User: The target is a PTS EIIA type-4 domain-containing protein from Erysipelotrichales, possibly just one domain of it. Where does this nanobody sit on it?

Target: MIGILLISHGPLAQGLKETYCFFNDESDLLDVLCLQEKDDPADFHEKLSLKCDELDQGDGILIFCDIPGGSPANQAQILQAQRKHDLHIISGCNLIMVLEAYISRNFMDLDALCKHCIAKGRESIMELQLSNVEEADEDAEF

Starting nanobody: QVQLVESGGGLVQPGRSLRLSCAASGYISGMWFMAWYRQAPGKQRELVASIIGKKYTEYADSVKGRFTISRDNGKNTVYLQMNSLKPEDTAVYYCNVWNSEYWGQGTQVTVSS

Backbone model:
């Protein structure tokens, strides 16, 4: 099964996992690593490597990060270049990508999963239109 | 091709129960959100119940306490348990996933004496 790792500056990755857990009881092979303001980059890299060792069950790891070119993303790419793990890295993570990835990883390989999550994450970003409300029951709540 | 198939409808007397099933033949994008809708003749399709992930559920006020949505953890199947059925529950029931334009044939539920 493909491992999933959420990484970010500050608490964003933790917030994504906690929101995932708001909807789900289980989070097998779904973990986080948050860069704290005072963290040493080398310490972050070591923690990242240990997380990937735990998550790699032989089918690779999909990493979601926040900012392309930020420290978390850069450290993940350094680890990727070491070729110890099969890693794919997606920046600009949103909640829809996480919800899709957790289920979809059971049905596709890592390369396909990466492309799928990018597509679904982009599809979820839209300006909501009033016409989307006309089919909802006025009494229904989400 | 993967599809959602609704089943379990029928003709029942008021106060009886039915269990609807929504089965996927494989993976469908958006399955993390699944919902039941219904459409009575001459009315608009309305949301009845939804489930996000495995545990987060919401219901239309008209069915709260009578209907229960659930998901089979090992199966691509979502259920709607409908208890204490009323004539106003008569409709074609459909299931769907997030951001799907696909609507199946649905399953007819008729509640009459």
């Amino acid at each position: 099964m493909i491992g999933i790792l959420l990484i970010s500056h500050g608490p964003l990755a933790q917030g994504l996992k906690e929101t995932y857990c708001f909807f789900n009881d289980e989070s097998d092979l779904l973990d986080v690593l948050c860069l704290q303001e005072k963290d040493d980059p080398a310490d972050f890299h070591e923690k990242l490597s240990l997380k990937c060792d735990e998550l790699d069950q032989g089918d690779g790891i999909l990493i979601f990060c926040d900012i392309p070119g930020g420290s978390p993303a850069n450290q993940a790419q350094i680890l990727q270049a070491q070729r110890k793990h099969d890693l794919h890295i997606i920046s600009g993570c949103n909640l829809i990508m996480v919800l899709e990835a957790y289920i979809s990883r059971n049905f596709m390989d890592l390369d396909a999963l990466c492309k799928h999550c990018i597509a679904k994450g982009r599809e979820s970003i839209m300006e909501l239109q009033l016409s989307n409300v006309e089919e909802a029951d006025e009494d229904a709540e989400f | 091709q993967v599809q959602l198939v609704e089943s379990g409808g029928g003709l029942v007397q008021p106060g009886r129960s039915l269990r609807l099933s929504c089965a996927a033949s494989g993976y469908i994008s958006g399955m993390w959100f699944m919902a039941w809708y219904r459409q009575a003749p001459g009315k608009q399709r309305e949301l009845v119940a939804s489930i996000i992930g495995k545990k987060y559920t919401e219901y239309a006020d008209s069915v709260k306490g009578r209907f229960t949505i659930s998901r089979d953890n090992g199966k691509n199947t979502v259920y709607l348990q409908m208890n204490s059925l009323k004539p106003e529950d008569t409709a074609v029931y459909y299931c769907n996933v997030w951001n799907s334009e696909y609507w199946g044939q649905g399953t007819q539920v008729t509640v009459s004496s």

Model: The site includes the target's helical residues Phe22 and Phe23, the loop that follows, and a helical surface from Ile96 to Ser104. The nanobody's CDR2 meets the first region and its CDR1 the second. Numbering is sequential along each chain, with no antibody scheme. Every structure and outcome here is a computed prediction, and nothing is measured. Each mutant is compared with the incumbent, the best design so far.

User: What does W32F do in CDR1?

Model: W32F scores below the incumbent. Phenylalanine still lies against the target's Ile96, Leu99 and Glu100, but lacks the ring NH through which tryptophan hydrogen-bonds to Glu100. The binder's Ser29 loses its bond to Glu100 too, so polar anchoring probably matters here.

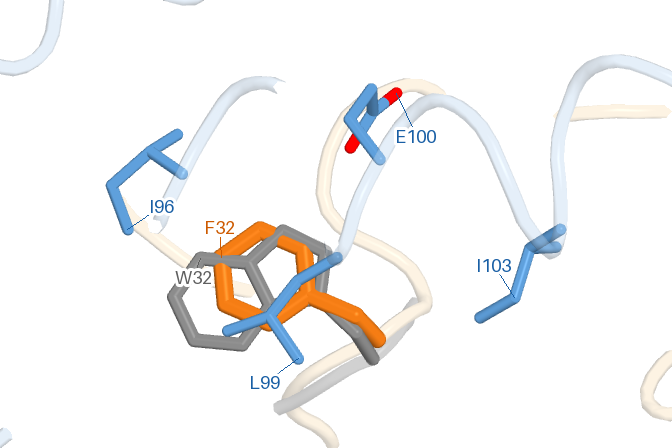
W32F near target Ile96, Leu99, Glu100 and Ile103, with the old side chain gray, the new one orange and target residues blue. In every panel, a dashed line is a polar contact in that particular model; the text counts only contacts that most of the models share.

User: And I28V+F33M?

Model: I28V+F33M comes out about level. Binder position 28 has no lasting contact either way, while methionine gives up Phe33's contact with target Phe142. Binder Ser29 again loses its Glu100 bond, so that loss alone need not be costly.

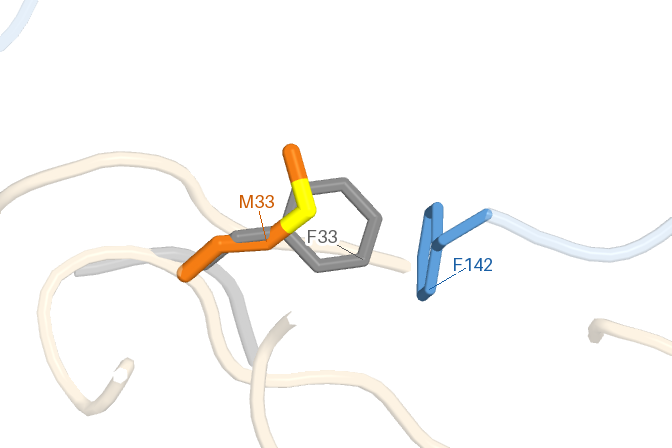
F33M beside target Phe142.

User: What about S50H in CDR2?

Model: S50H makes little difference. Serine only grazes target Phe142, and histidine finds no stable partner. Binder Phe33 also leaves Phe142, again suggesting that contact is dispensable.

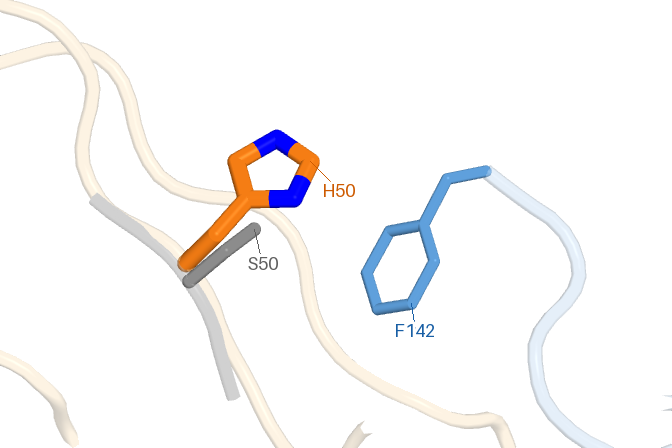
S50H beside target Phe142.

User: How does S29D+G53S fare?

Model: S29D+G53S scores far below the incumbent, with no reliable binding pose. Binder Ser29 hydrogen-bonds to target Glu100 and Lys120, and Gly53 skims Phe23 and Asn24. Aspartate might be repelled by Glu100, but the swaps cannot be judged separately.

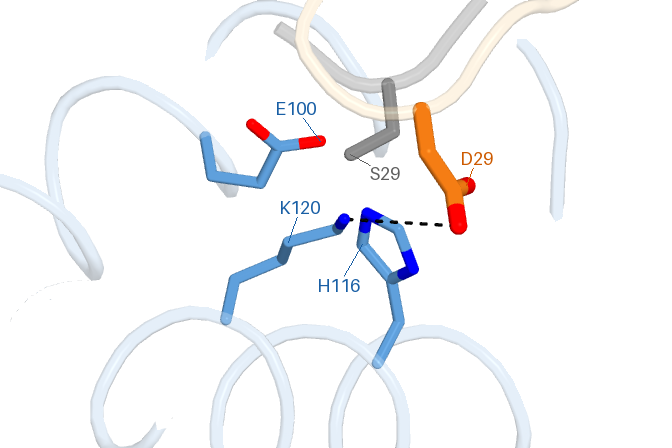
S29D near target Glu100, His116 and Lys120.

User: What about W32F+G53I?

Model: W32F+G53I lands below the incumbent. Its placement is uncertain, so the new contacts cannot be read. W32F already costs something alone, leaving isoleucine's effect beside target Phe23 and Asn24 unclear.

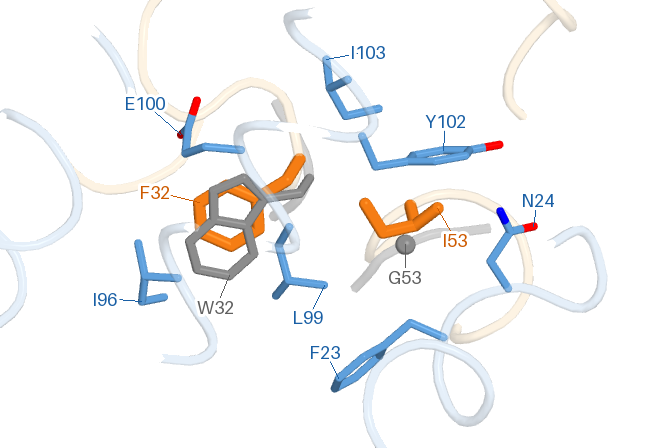
W32F+G53I among target Phe23, Asn24, Ile96, Leu99, Glu100, Tyr102 and Ile103.

User: And Y27W+G30R, both in CDR1?

Model: Y27W+G30R falls far below, and cannot be docked with confidence. Binder Tyr27 hydrogen-bonds to target Glu100, Ser104 and His116 while resting against Ile103, Phe107 and Met108, and Gly30's backbone bonds to Glu100. Either larger side chain could disturb this arrangement.

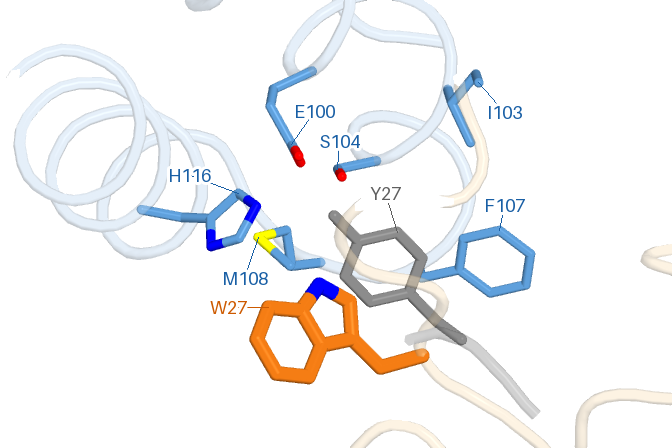
Y27W among target Glu100, Ile103, Ser104, Phe107, Met108 and His116.

User: What happens with S50Q+G53E?

Model: S50Q+G53E roughly ties with the incumbent. Binder Gln50 holds no contact, but Glu53 reaches target Tyr20, Phe23 and Asn24, which suggests room for a side chain there. The nanobody shifts, gaining some contacts while losing hydrogen bonds to target Ser104 and Asn24, perhaps an even trade.

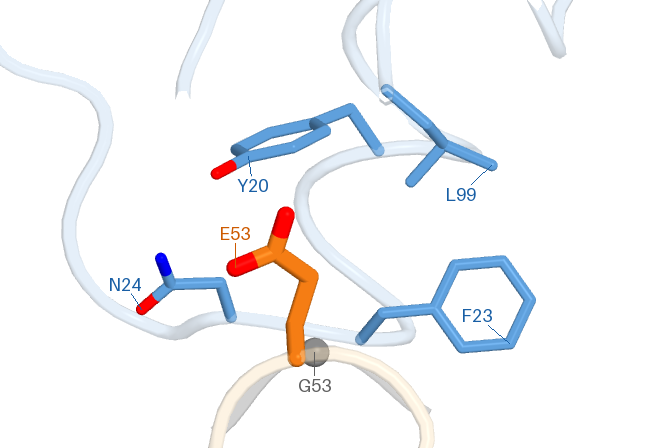
G53E near target Tyr20, Phe23, Asn24 and Leu99.

User: How about Y56M in CDR2?

Model: Y56M scores below the incumbent. Methionine touches the same target rings as tyrosine, Phe22 and Phe23, though the binder moves and its Phe33 leaves Phe142. A flat aromatic ring may fit that pair better than a flexible chain.

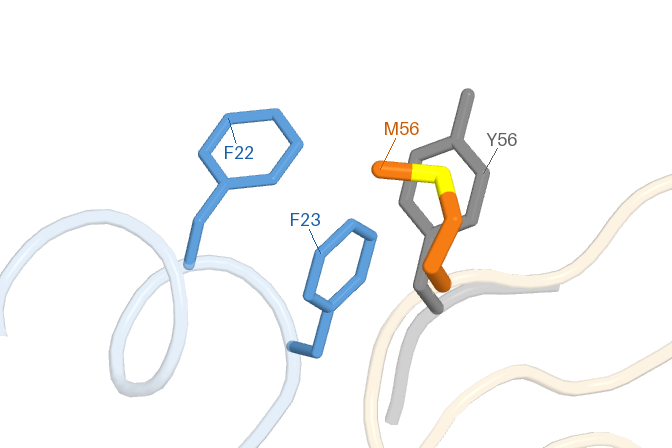
Y56M against target Phe22 and Phe23.

User: And Y27R?

Model: Y27R drops below the incumbent and yields no trustworthy pose. Arginine can donate hydrogen bonds, but its long, charged chain probably replaces a ring poorly beside target Phe107 and Met108.

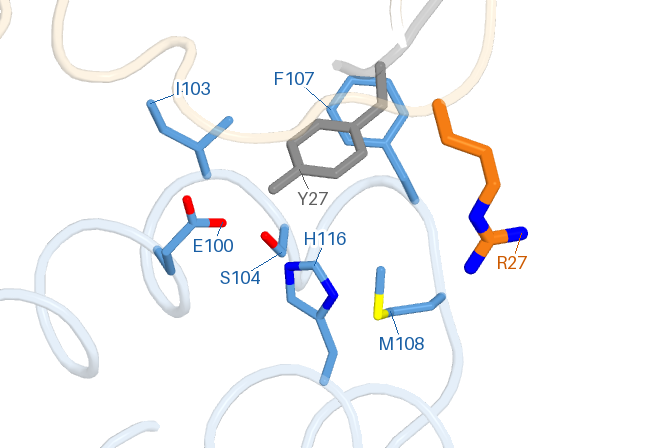
Y27R laid onto the earlier design's pose, near target Glu100, Ser104, Phe107, Met108 and His116.

User: What does W32Y+G53V give?

Model: W32Y+G53V scores below it. Binder Tyr32 keeps target Leu99 and Glu100 but loses Ile96 and the hydrogen bond. Val53 reaches target Phe23, Asn24 and Tyr102 as the binder shifts. The losses at 32 may outweigh that gain, though this pair cannot establish it.

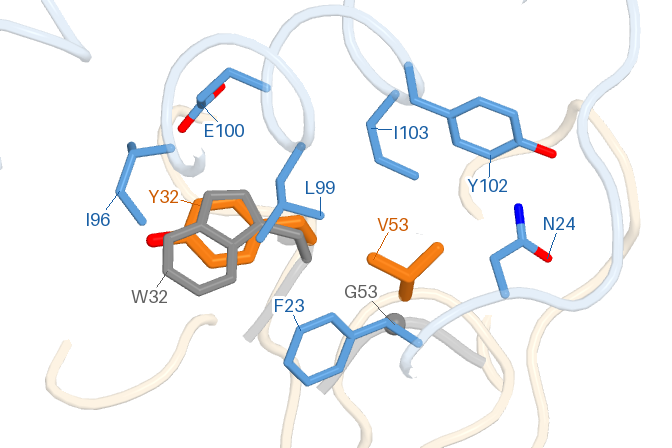
W32Y+G53V among target Phe23, Asn24, Ile96, Leu99, Glu100, Tyr102 and Ile103.

User: What about G53Y?

Model: G53Y scores far above the incumbent and replaces it. Where glycine offers almost nothing, tyrosine nestles among target Tyr20, Phe23, Asn24, Leu99, Tyr102 and Ile103, and hydrogen-bonds to the backbone of Leu99 and Ile103. A ring with a polar tip seems to suit this largely hydrophobic pocket, bridging both parts of the site. The nanobody resettles, bringing its Met31 and Trp32 against target Ile103 while giving up hydrogen bonds to Ser104 and Asn24.

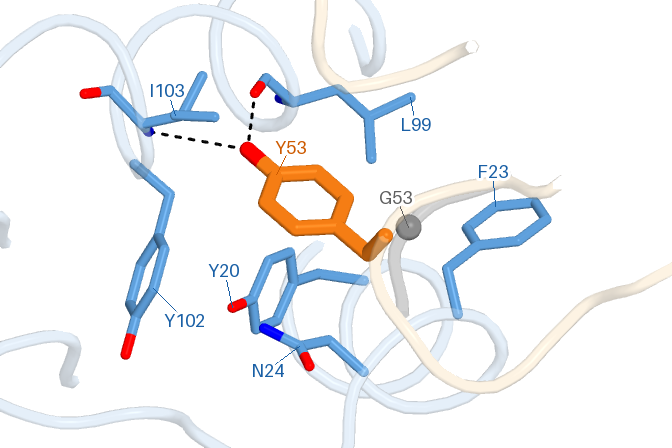
G53Y among target Tyr20, Phe23, Asn24, Leu99, Tyr102 and Ile103.

User: With Tyr53 in place, what does S29V do?

Model: S29V scores far below the new incumbent, without a dependable pose. Valine cannot make serine's hydrogen bonds to target Glu100 and Lys120, and its branched, greasy side chain probably sits badly between those charges.

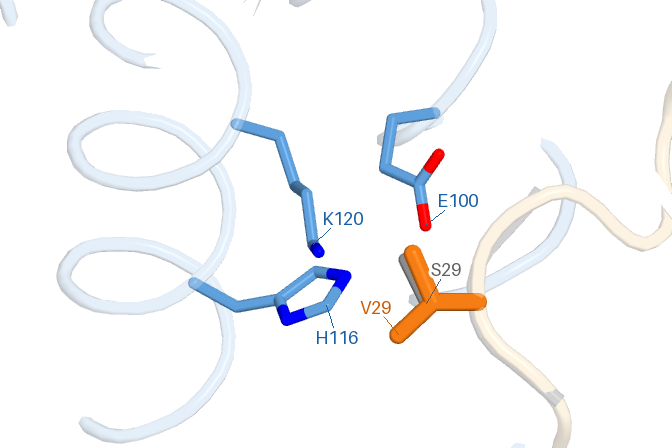
S29V laid onto the earlier design's pose, near target Glu100, His116 and Lys120.

User: And Y53R+K54R?

Model: Y53R+K54R comes in below. Binder Arg53 hydrogen-bonds to target Tyr20, but loses Tyr102 and the backbone bonds to Leu99 and Ile103. Arg54 keeps the backbone pairing with target Phe23 and adds a salt bridge to Glu26. CDR1 contacts also rearrange, so the poorer pocket fit is only a likely cause.

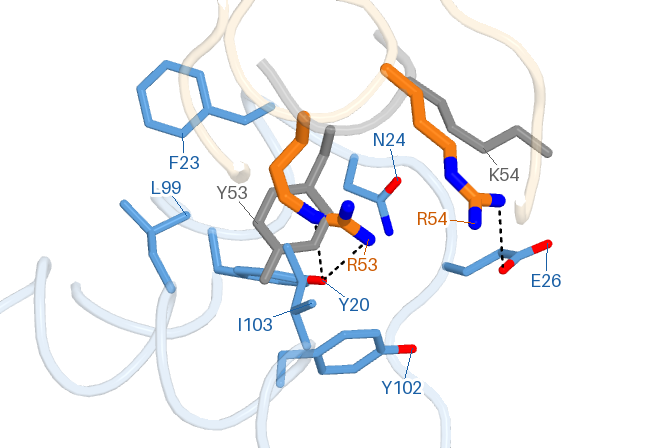
Y53R+K54R near target Tyr20, Phe23, Asn24, Glu26, Leu99, Tyr102 and Ile103.

User: How does Y27N+Y56L do?

Model: Y27N+Y56L sits far below the incumbent. Binder Asn27 only brushes target Met108, losing tyrosine's hydrogen bonds and broad contact. Leu56 keeps target Phe23 but not Phe22. Both lost rings may contribute.

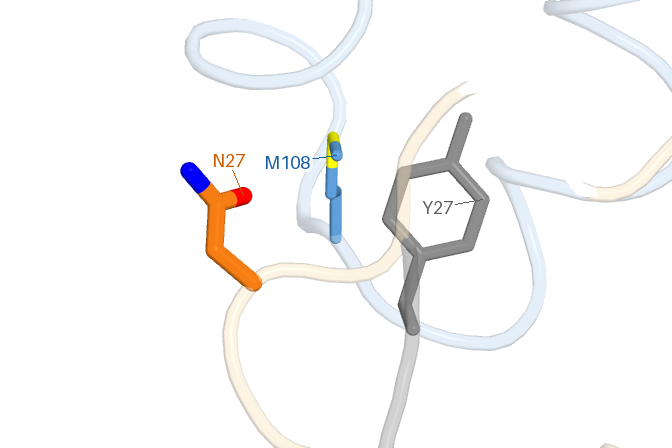
Y27N beside target Met108, with the old binder laid onto the new pose.

User: What about F33E+Y53G?

Model: F33E+Y53G scores far below the incumbent. Binder position 33 has no persistent contact before or after, while glycine empties the pocket and just skims target Phe23 and Asn24. Undoing G53Y probably explains much of the drop, although the added charge is not tested alone.

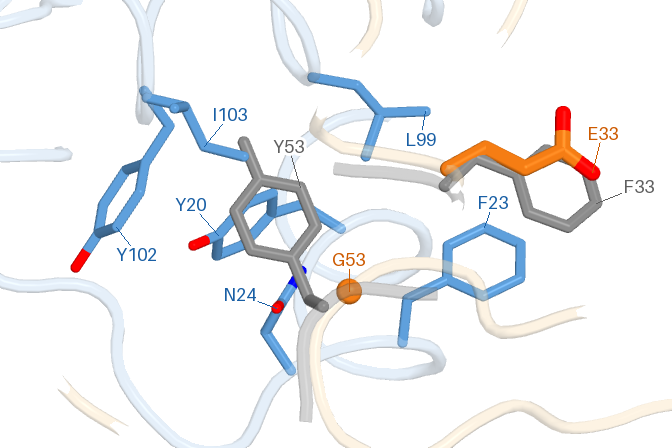
F33E+Y53G, with target Tyr20, Phe23, Asn24, Leu99, Tyr102 and Ile103.

User: And F33L+N99M?

Model: F33L+N99M scores above the incumbent and takes its place. In CDR3, binder Met99 reaches target Met126, where asparagine has no regular partner. Leu33, like the phenylalanine it replaces, holds no firm contact in this comparison. The new hydrophobic pairing is a plausible cause, but neither swap is isolated.

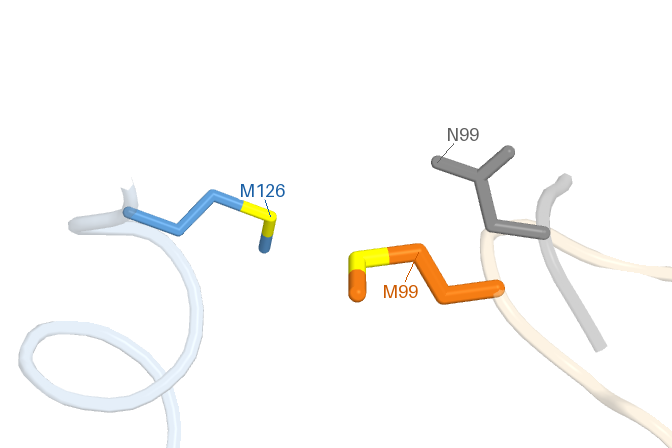
N99M beside target Met126, with the old binder laid onto the new pose.

User: What does W32Y do on that background?

Model: W32Y scores below the incumbent. Tyrosine stays against target Leu99 and Glu100 but loses Ile96 and the Glu100 hydrogen bond, while binder Trp98 picks up target Phe142. As with phenylalanine, a smaller ring apparently cannot match tryptophan's combination of reach and a well-placed donor.

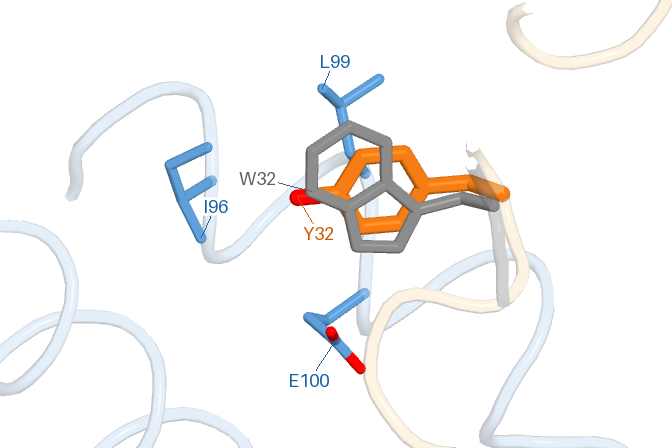
W32Y near target Ile96, Leu99 and Glu100.

User: How about Y27H+Y59F?

Model: Y27H+Y59F scores above the incumbent, and both swaps are kept. Binder His27 retains ring contacts with target Ser104, Phe107, Met108 and His116, and trades hydrogen bonds to Glu100 and His116 for one to Ser104. In CDR2, Phe59 grazes target Ala140, where tyrosine has no stable contact. Binder Met31 gains target Phe107 and Leu47 gains Glu141, although binder Glu46 nears the like-charged Asp137. These mixed changes do not reveal which swap helps.

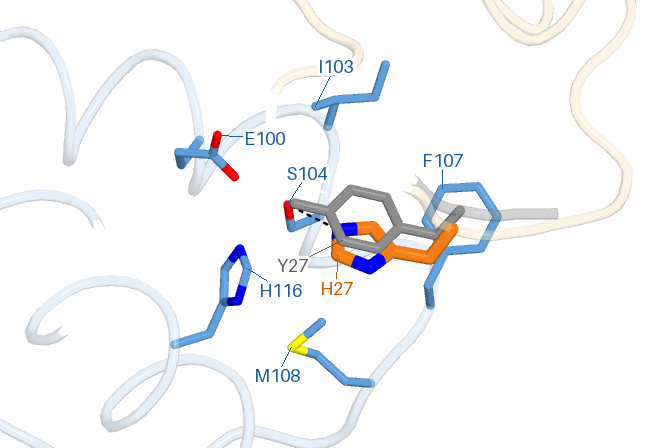
Y27H among target Glu100, Ile103, Ser104, Phe107, Met108 and His116.

User: Which design comes out best overall?

Model: The one carrying Y27H+F33L+G53Y+Y59F+N99M. It scores far above the start, with a confidently predicted interface.

Final nanobody: QVQLVESGGGLVQPGRSLRLSCAASGHISGMWLMAWYRQAPGKQRELVASIIYKKYTEFADSVKGRFTISRDNGKNTVYLQMNSLKPEDTAVYYCNVWMSEYWGQGTQVTVSS

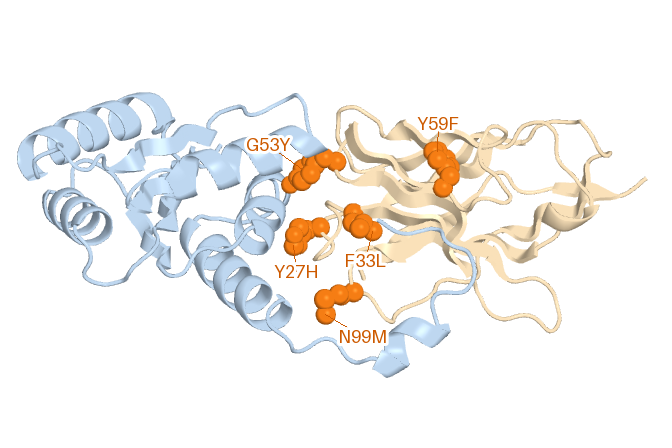
The final complex, with the target pale blue, the binder pale orange and side chains that differ from the start as orange spheres.

User: So what does this target want from a binder?

Model: The predictions favor tyrosine at binder position 53, filling the pocket between target Phe23 and Ile103 and bonding to the backbone. That is the clearest gain from a single swap. They also favor Trp32 against target Ile96, Leu99 and Glu100, a small polar Ser29 by Lys120, and an aromatic Tyr56 against Phe22 and Phe23. Binder position 27 seems to need a polar ring, histidine or tyrosine, beside target Phe107 and Met108. Binder Lys54 and Lys55 keep their backbone pairing with target Phe23, and Met99 against target Met126 may help, though it arrives with another swap.

For predicted binding, avoid smaller rings at 32, valine at 29, arginine at 27, methionine at 56 and an empty pocket at 53. Binder positions 28, 33 and 50 appear more tolerant of the swaps tried.